The target is a histidine kinase from Sphingomonas, possibly a single domain of it.

Target sequence: MCHALVIEDDWLIADHIICLIEQAGATSIAQADTQDAAIEQARHRRPDIIVSDVKLLEGTGPAAVQRILSQYGDLPVIFVTGTPEDCIPFAPPMVILNKPVNDAVVVDTFRRLAPR

Starting minibinder: SNLSRPAVRALIGRLLSFARAAGFGRPAELIDEVRKSNLSPAEKLAALRQIGRDHPEFKRRWQPDRVAASR

Folding the sequences together gives this model.
């Protein structure tokens, strides 16, 4: 069982990411399009893994993740970004994937990081 | 953000199927026009984003709160 939280404010990109991580083994998925929505989704059901963009319409992915990790402890995070320099390093486990996003890399990274 | 041509094709298929099943006639027509067009994948995504802006009720119905895998 693997519950993933997808933090992405582009509804079309979010759908694509959701399809990829379902292929990679997520059994349930929450999606949030703002920093505050992400924090609320994590409160509703703690994620086993997070896949996050960096820039959002409201807030940022890193700020949401930092808050979630502070509340629930470390868990795997995958950042997908065109501006990797905007990511502040977090404690492991964390991976930063540069865009353009390669579907196979997303799938393989998720499989590697997702808990069993 | 760019998606590959197969990814865009698959996305359009899901959106069109949903629009038809849920009774969003005008969005369905517009999505079908995007599907048939010779636009690049990036241009198709831009057109789909515009459809979402022009039809917010369709966009809202596409992205319900989700806590379980489906499709």
């Amino acid at each position: 069982m693997c519950h993933a939280l997808v933090i992405e404010d582009d509804w079309l990109i979010a759908d694509h990411i959701i399809c990829l991580i379902e292929q990679a083994g997520a059994t349930s998925i929450a999606q949030a399009d703002t920093q505050d929505a992400a924090i609320e989704q994590a409160r509703h059901r703690r994620p086993d893994i997070i896949v996050s963009d960096v820039k959002l319409l409201e807030g940022t992915g890193p700020a949401a993740v930092q808050r979630i990790l502070s509340q629930y402890g470390d868990l795997p995070v995958i950042f997908v970004t065109g501006t990797p320099e905007d990511c502040i390093p977090f404690a492991p486990p964390m991976v930063i994937l540069n865009k353009p996003v390669n579907d196979a890399v997303v799938v393989d990274t998720f499989r590697r990081l997702a808990p069993r | 953000s760019n998606l590959s041509r197969p990814a865009v094709r698959a996305l359009i298929g899901r959106l069109l199927s949903f629009a038809r099943a849920a009774g969003f006639g005008r969005p369905a027509e517009l999505i079908d026009e995007v599907r048939k067009s010779n636009l690049s994948p990036a241009e198709k995504l831009a057109a789909l984003r515009q459809i979402g802006r022009d039809h917010p009720e369709f966009k809202r119905r596409w992205q319900p709160d989700r806590v379980a895998a489906s499709r």

All structures and binding effects here are computed rather than measured, so they may be mistaken.

## Candidate 1: S1Q+W62Y

In the binder, loop residue Ser1 grazes target Ile13, and Trp62 on helix 4 rests against target Trp11 and Asp15. The predicted effect is positive, and this becomes the incumbent, the best design so far. Gln1 reaches target Ile13 and Lys99, hydrogen bonding to the lysine. Tyr62 keeps both old contacts and adds a hydrogen bond to Asp15, while binder Leu48 leaves target Leu12. Either new bond might help, but their contributions are not separated.

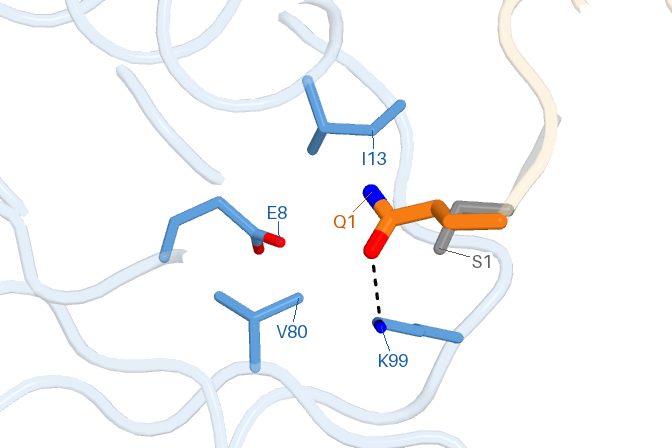
S1Q, with the old side chain gray, the new one orange, and target Glu8, Ile13, Val80 and Lys99 blue. These views use one predicted model apiece and draw its polar contacts as dashes; the text goes by what most predictions agree on, which may be fewer bonds.

## Candidate 2: L3F+K59A

The binder's loop residue Leu3 sits against target Ile13 and His16, and Lys59 on helix 4 lies against target Trp11. This candidate ranks far worse, with no reliable binding arrangement. Phenylalanine may be too bulky, or alanine may leave the tryptophan ring uncovered.

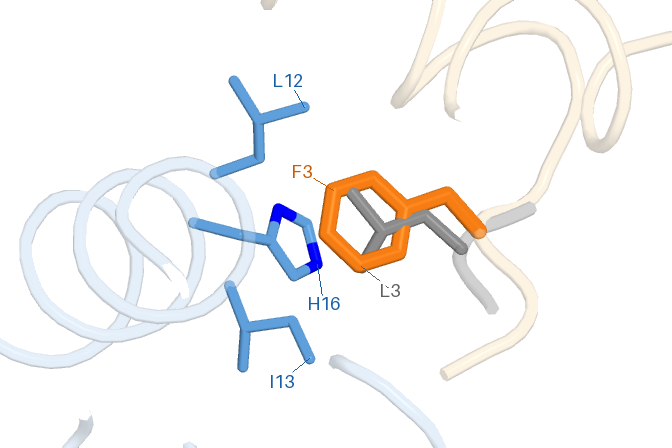
L3F beside target Leu12, Ile13 and His16.

## Candidate 3: A68V

Ala68, on binder helix 4, contacts target Glu22 and Thr27. The ranking is essentially unchanged, so the incumbent stays. Val68 only brushes target Ser28 and Ile29, suggesting that the alanine's contacts matter little.

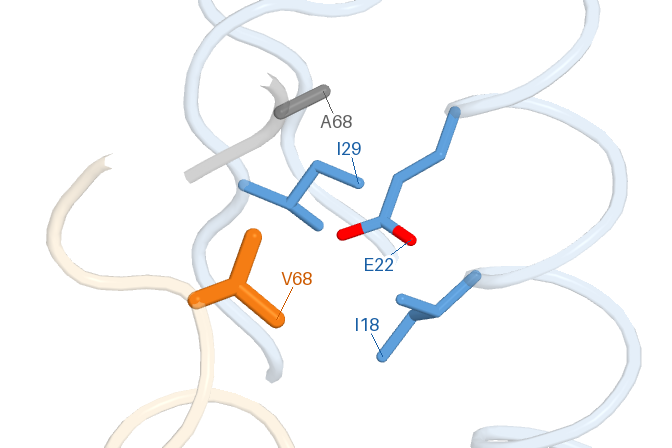
A68V near target Ile18, Glu22 and Ile29, with the old binder overlaid on the new pose.

## Candidate 4: L11F+R66Y

Binder Leu11 on helix 1 touches target Leu12 and Asp15. Arg66 on helix 4 contacts target Ile18 and forms a salt bridge with Asp15. The result is a much poorer predicted binder that cannot be placed with confidence. Either new ring could crowd the target helix.

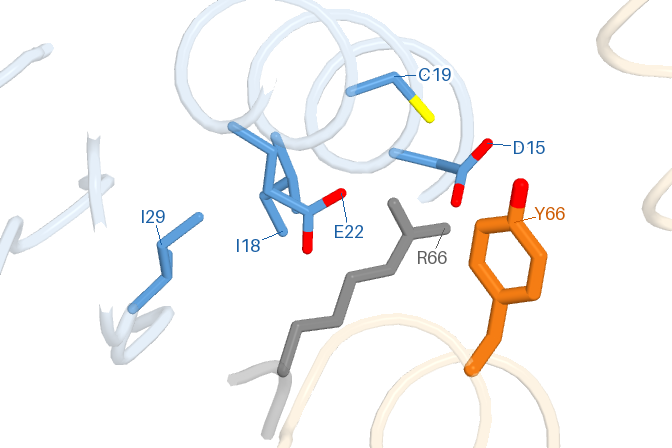
R66Y overlaid on the earlier design's pose, near target Asp15, Ile18 and Glu22.

## Candidate 5: R14K+F58V

Arg14 on binder helix 1 pairs with target Asp15 and leans on Cys19, while Phe58 on helix 4 skims target Trp11. The predicted effect is strongly negative, and no dependable complex emerges. Lysine keeps the charge but may miss arginine's reach and hydrogen bonding geometry. Valine could also destabilize helix 4.

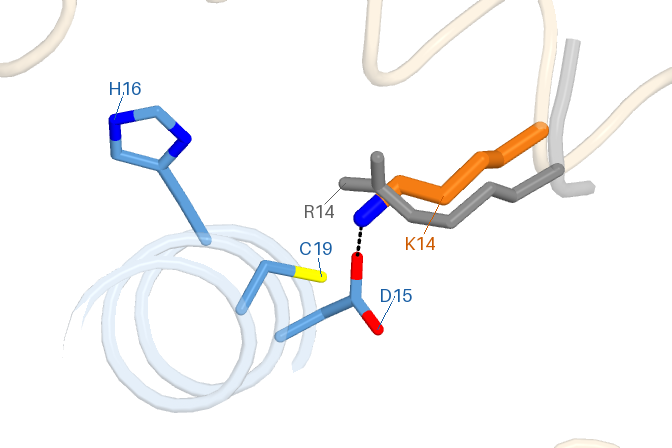
R14K with target Asp15, His16 and Cys19.

## Candidate 6: A7L

Binder Ala7, on helix 1, makes only glancing contact with target His16 and Asp103. This single substitution ranks far worse and leaves the binder's placement uncertain. There is probably no room for leucine: a residue that makes little contact may still need to be small.

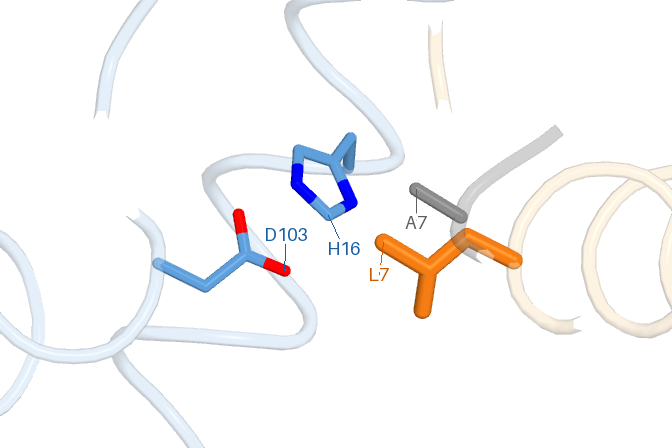
A7L next to target His16 and Asp103.

## Candidate 7: R14N+L45W

The binder's Arg14 meets target Asp15 and Cys19, and its Leu45 on helix 3 covers target Leu12. Predicted binding is far poorer, without a trustworthy model of the complex. Short, neutral asparagine cannot make the salt bridge, and tryptophan may overfill the space beside Leu12. Either could be responsible.

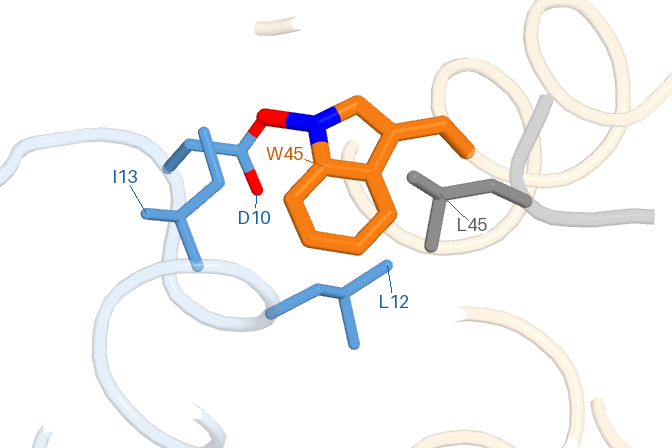
L45W beside target Asp10, Leu12 and Ile13.

## Candidate 8: Y62M

Binder Tyr62 lies against target Trp11 and Asp15, hydrogen bonding to the latter. The candidate ranks worse. Met62 retains only the Trp11 contact, and binder Arg66 loses its salt bridge to Asp15. Gains elsewhere, from binder Leu48 to target Leu12 and from binder Asp65 and Val67 to target Gln41, do not compensate. A flat aromatic ring probably fills this spot better than a flexible chain.

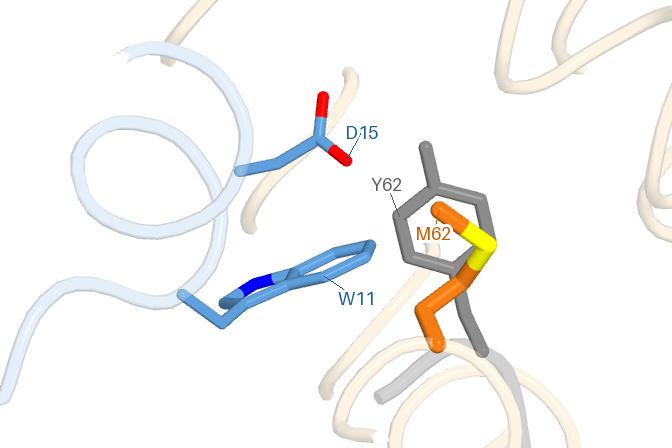
Y62M with target Trp11 and Asp15.

## Candidate 9: L3M+A7P

Binder Leu3 contacts target Ile13 and His16, and Ala7 just reaches target His16 and Asp103. The predicted effect is large and negative, with no well-defined binding mode. Proline could distort helix 1, though losing leucine's branched shape may matter too.

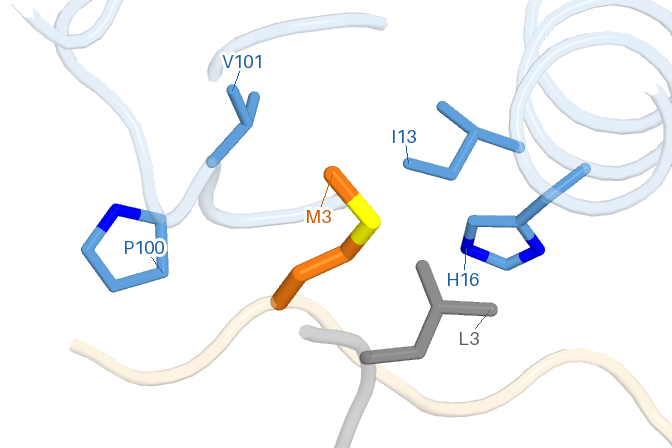
L3M near target Ile13, His16, Pro100 and Val101.

## Candidate 10: D65Y

Asp65 on binder helix 4 lightly touches target Ile29, Ala30 and Gln31. This is a better predicted binder, and D65Y joins S1Q+W62Y in the incumbent. Tyr65 itself has no persistent target contact. Instead, binder Phe58 settles against target Trp11, Gln63 moves from target Trp11 to Gln31, and Ser70 meets target Ile29, while Gln1 leaves target Lys99. The benefit looks indirect, perhaps from adjusting helix 4 or removing a negative charge near an acidic surface.

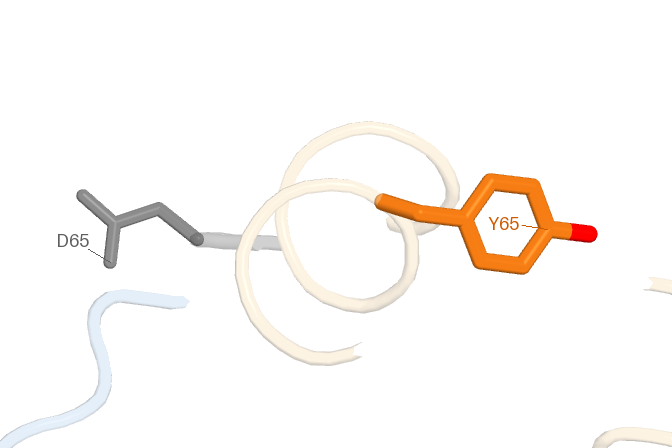
D65Y, with the old binder overlaid on the new pose and no target residue close enough to draw.

## Candidate 11: R14D+Y62V

Both binder residues engage target Asp15, Arg14 by a salt bridge and Tyr62 by a hydrogen bond. They also touch target Cys19 and Trp11, respectively. The pair ranks far worse and yields no convincing complex. Asp14 would likely repel Asp15, and valine lacks the ring that seems useful at position 62.

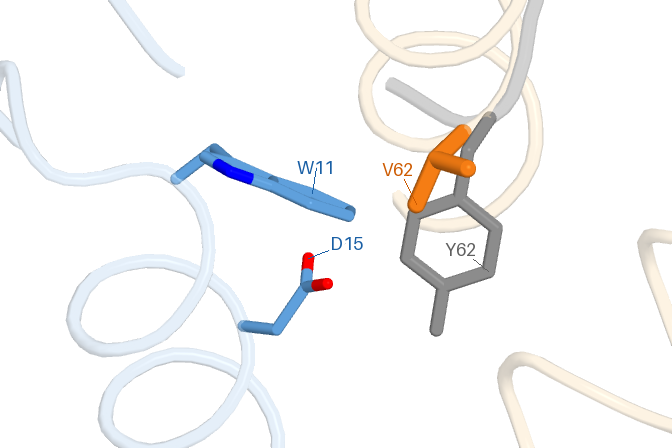
Y62V beside target Trp11 and Asp15.

## Candidate 12: L15Q+R66K

Leu15 on binder helix 1 rests on target Trp11. Binder Arg66 now bridges to target Asp15 and Glu22 and touches Ile18. The predicted effect is strongly negative. The binder shifts: Gln15 still meets Trp11, but Lys66 finds no stable partner. Binder Gln63 and Ser70 lose their packing, while Gln1 and Tyr65 pick up target Lys99 and Ile29. A polar amide against Trp11 is a plausible cost, though the lysine may contribute.

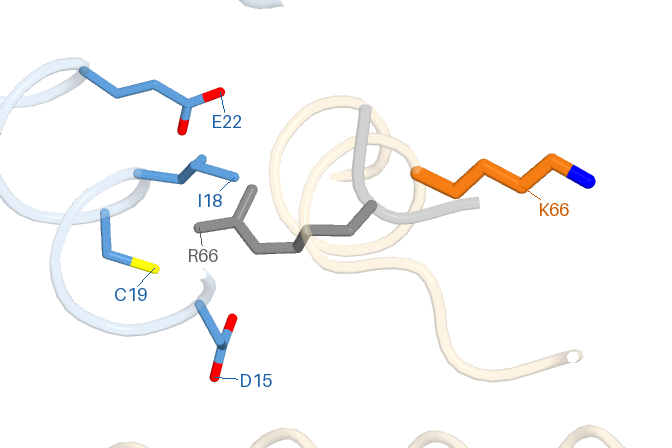
R66K with target Asp15, Ile18, Cys19 and Glu22.

## Candidate 13: Q1S+Y62W

This restores two starting residues. In the incumbent, Gln1 touches target Ile13 and hydrogen bonds to the backbone of target Val101, while Tyr62 engages target Trp11 and Asp15. The ranking hardly moves, and the incumbent is retained. Ser1 only grazes Ile13, and Trp62 keeps the packing without the hydrogen bond. Binder Leu48 replaces Arg49 against target Leu12. With Tyr65 present, the hydrogen bonds from positions 1 and 62 appear dispensable.

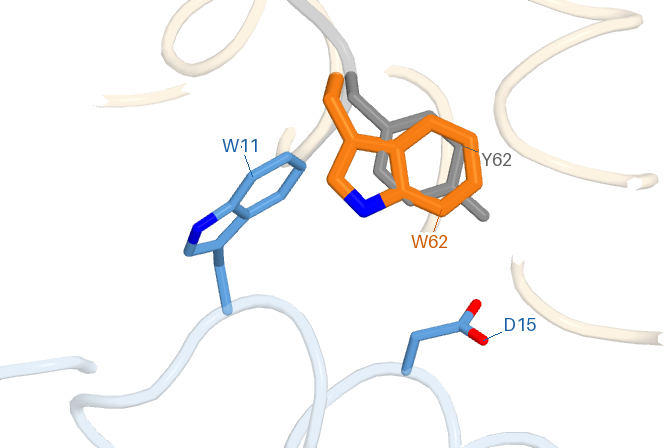
Y62W against target Trp11 and Asp15.

## Candidate 14: A7L+K59D

Binder Ala7 sits just within reach of target His16 and Asp103, and Lys59 flanks target Trp11. This is a far poorer predicted binder, with no clear docking position. A7L alone was already very costly, so the result says little about Asp59.

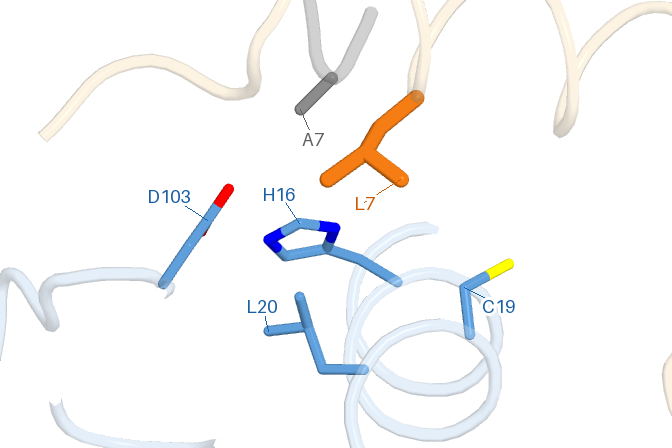
A7L among target His16, Cys19, Leu20 and Asp103.

## Candidate 15: Q63H+S70N

On binder helix 4, Gln63 contacts target Gln31, while Ser70 hydrogen bonds to target Glu22 and touches Ile29. The predicted effect is negative. His63 gains a hydrogen bond to Gln31, but Asn70 trades both of serine's contacts for target Ser28. That loss may outweigh the new bond.

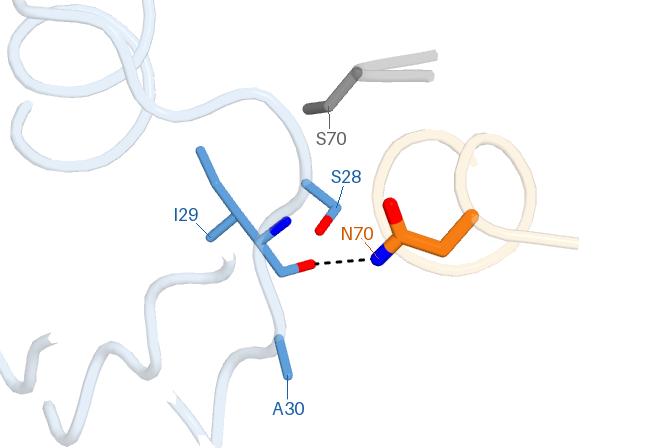
S70N near target Ser28, Ile29 and Ala30, with the old binder overlaid on the new pose.

## Candidate 16: Q63M+P64E

Binder Gln63 rests against target Gln31, and its helix 4 neighbor Pro64 has no lasting target contact. The candidate ranks better, and both substitutions enter the incumbent. Met63 spans target Trp11 and Gln31, while Glu64 stays out of the interface. Binder Arg66 adds packing and a backbone hydrogen bond at target Asp15, Leu48 regains target Leu12, and Phe58 leaves Trp11. Methionine may give the tryptophan better hydrophobic cover, and removing proline may steady the helix, but neither effect is isolated.

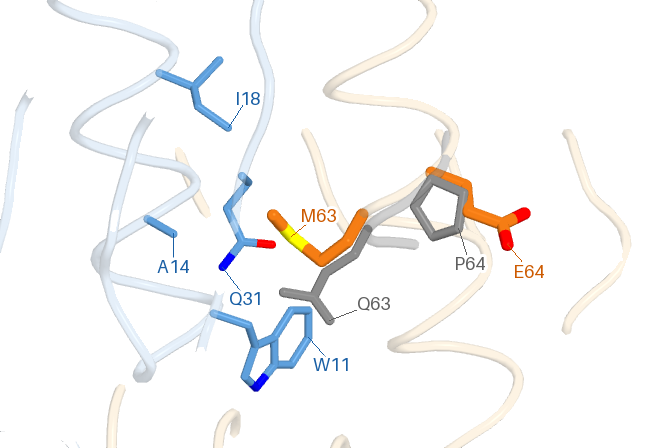
Q63M+P64E with target Trp11, Ala14, Ile18 and Gln31.

## Candidate 17: Y62F+R66V

Binder Tyr62 touches target Trp11 and hydrogen bonds to Asp15. Binder Arg66 forms salt bridges with target Asp15 and Glu22, bonds to the Asp15 backbone and contacts Ile18. The predicted effect is roughly neutral, so the incumbent stands. Phe62 still lies against Trp11 and Asp15, and Val66 against Asp15 and Ile18, but their polar bonds are gone. Packing may matter more than those bonds here, unless the substitutions offset each other.

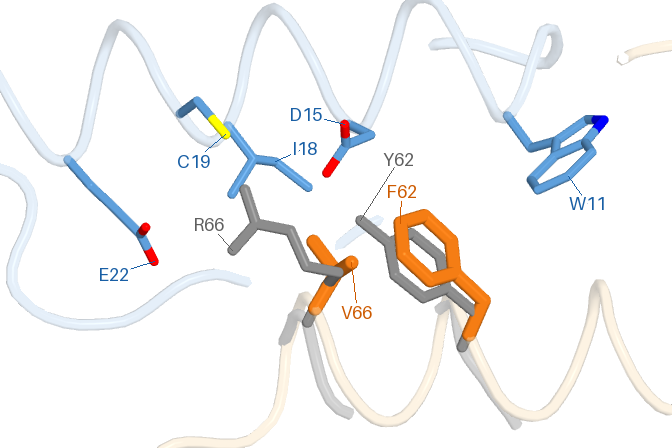
Y62F+R66V beside target Trp11, Asp15, Ile18 and Glu22.

## Candidate 18: L15F+R66H

Binder Leu15 touches target Trp11, and Arg66 engages target Asp15, Ile18 and Glu22. This candidate ranks far worse. Phe15 contacts both Trp11 and target Leu12. His66 keeps Ile18 and hydrogen bonds to Asp15 without any salt bridge, and binder Leu11 loses Asp15. Since the previous candidate tolerates losing those bridges, crowding by Phe15 is a reasonable, unproven suspect.

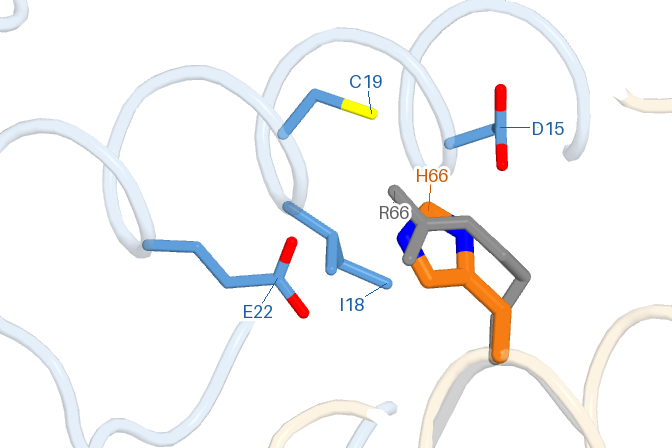
R66H near target Asp15, Ile18, Cys19 and Glu22.

## What the predictions favor

The best design is candidate 16, carrying S1Q+W62Y+Q63M+P64E+D65Y. It ranks far better than the start, and its interface is predicted with confidence.

Final sequence: QNLSRPAVRALIGRLLSFARAAGFGRPAELIDEVRKSNLSPAEKLAALRQIGRDHPEFKRRYMEYRVAASR

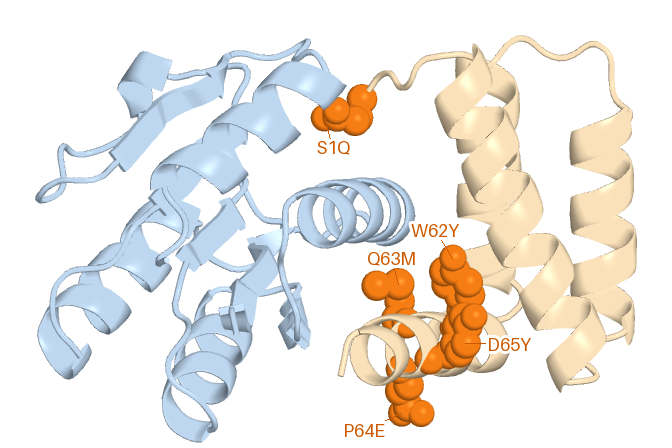
The final complex, with the target pale blue, the binder pale orange and side chains that differ from the start as orange spheres.

The predictions favor a binder that covers the target helix running from Trp11 to Glu22 with closely fitted nonpolar side chains and meets nearby acids with arginines. Binder leucines 3, 11, 15, 45 and 48 cover target Trp11, Leu12 and Ile13, with Lys59, Tyr62 and Met63 also surrounding the tryptophan. Binder Arg14 pairs with target Asp15, and Arg49, never varied, with target Asp10. Every candidate altering binder Leu3, Leu11, Arg14, Leu15, Leu45 or Lys59 ranks far worse, though always alongside a second substitution.

Helix 4 offers the most room for improvement. The favored pattern is an aromatic ring at 62, methionine and glutamate together at 63 and 64, and tyrosine rather than aspartate at 65. Binder Val67 and Ser70 extend the interface to target Ile29. Arginine suits position 66, although valine does about as well when paired with Phe62.

The predictions argue most directly against leucine in place of the small Ala7. They also disfavor methionine at 62 and, less conclusively, bulky rings in place of the interface leucines, a polar residue at 15 and any replacement of Arg14.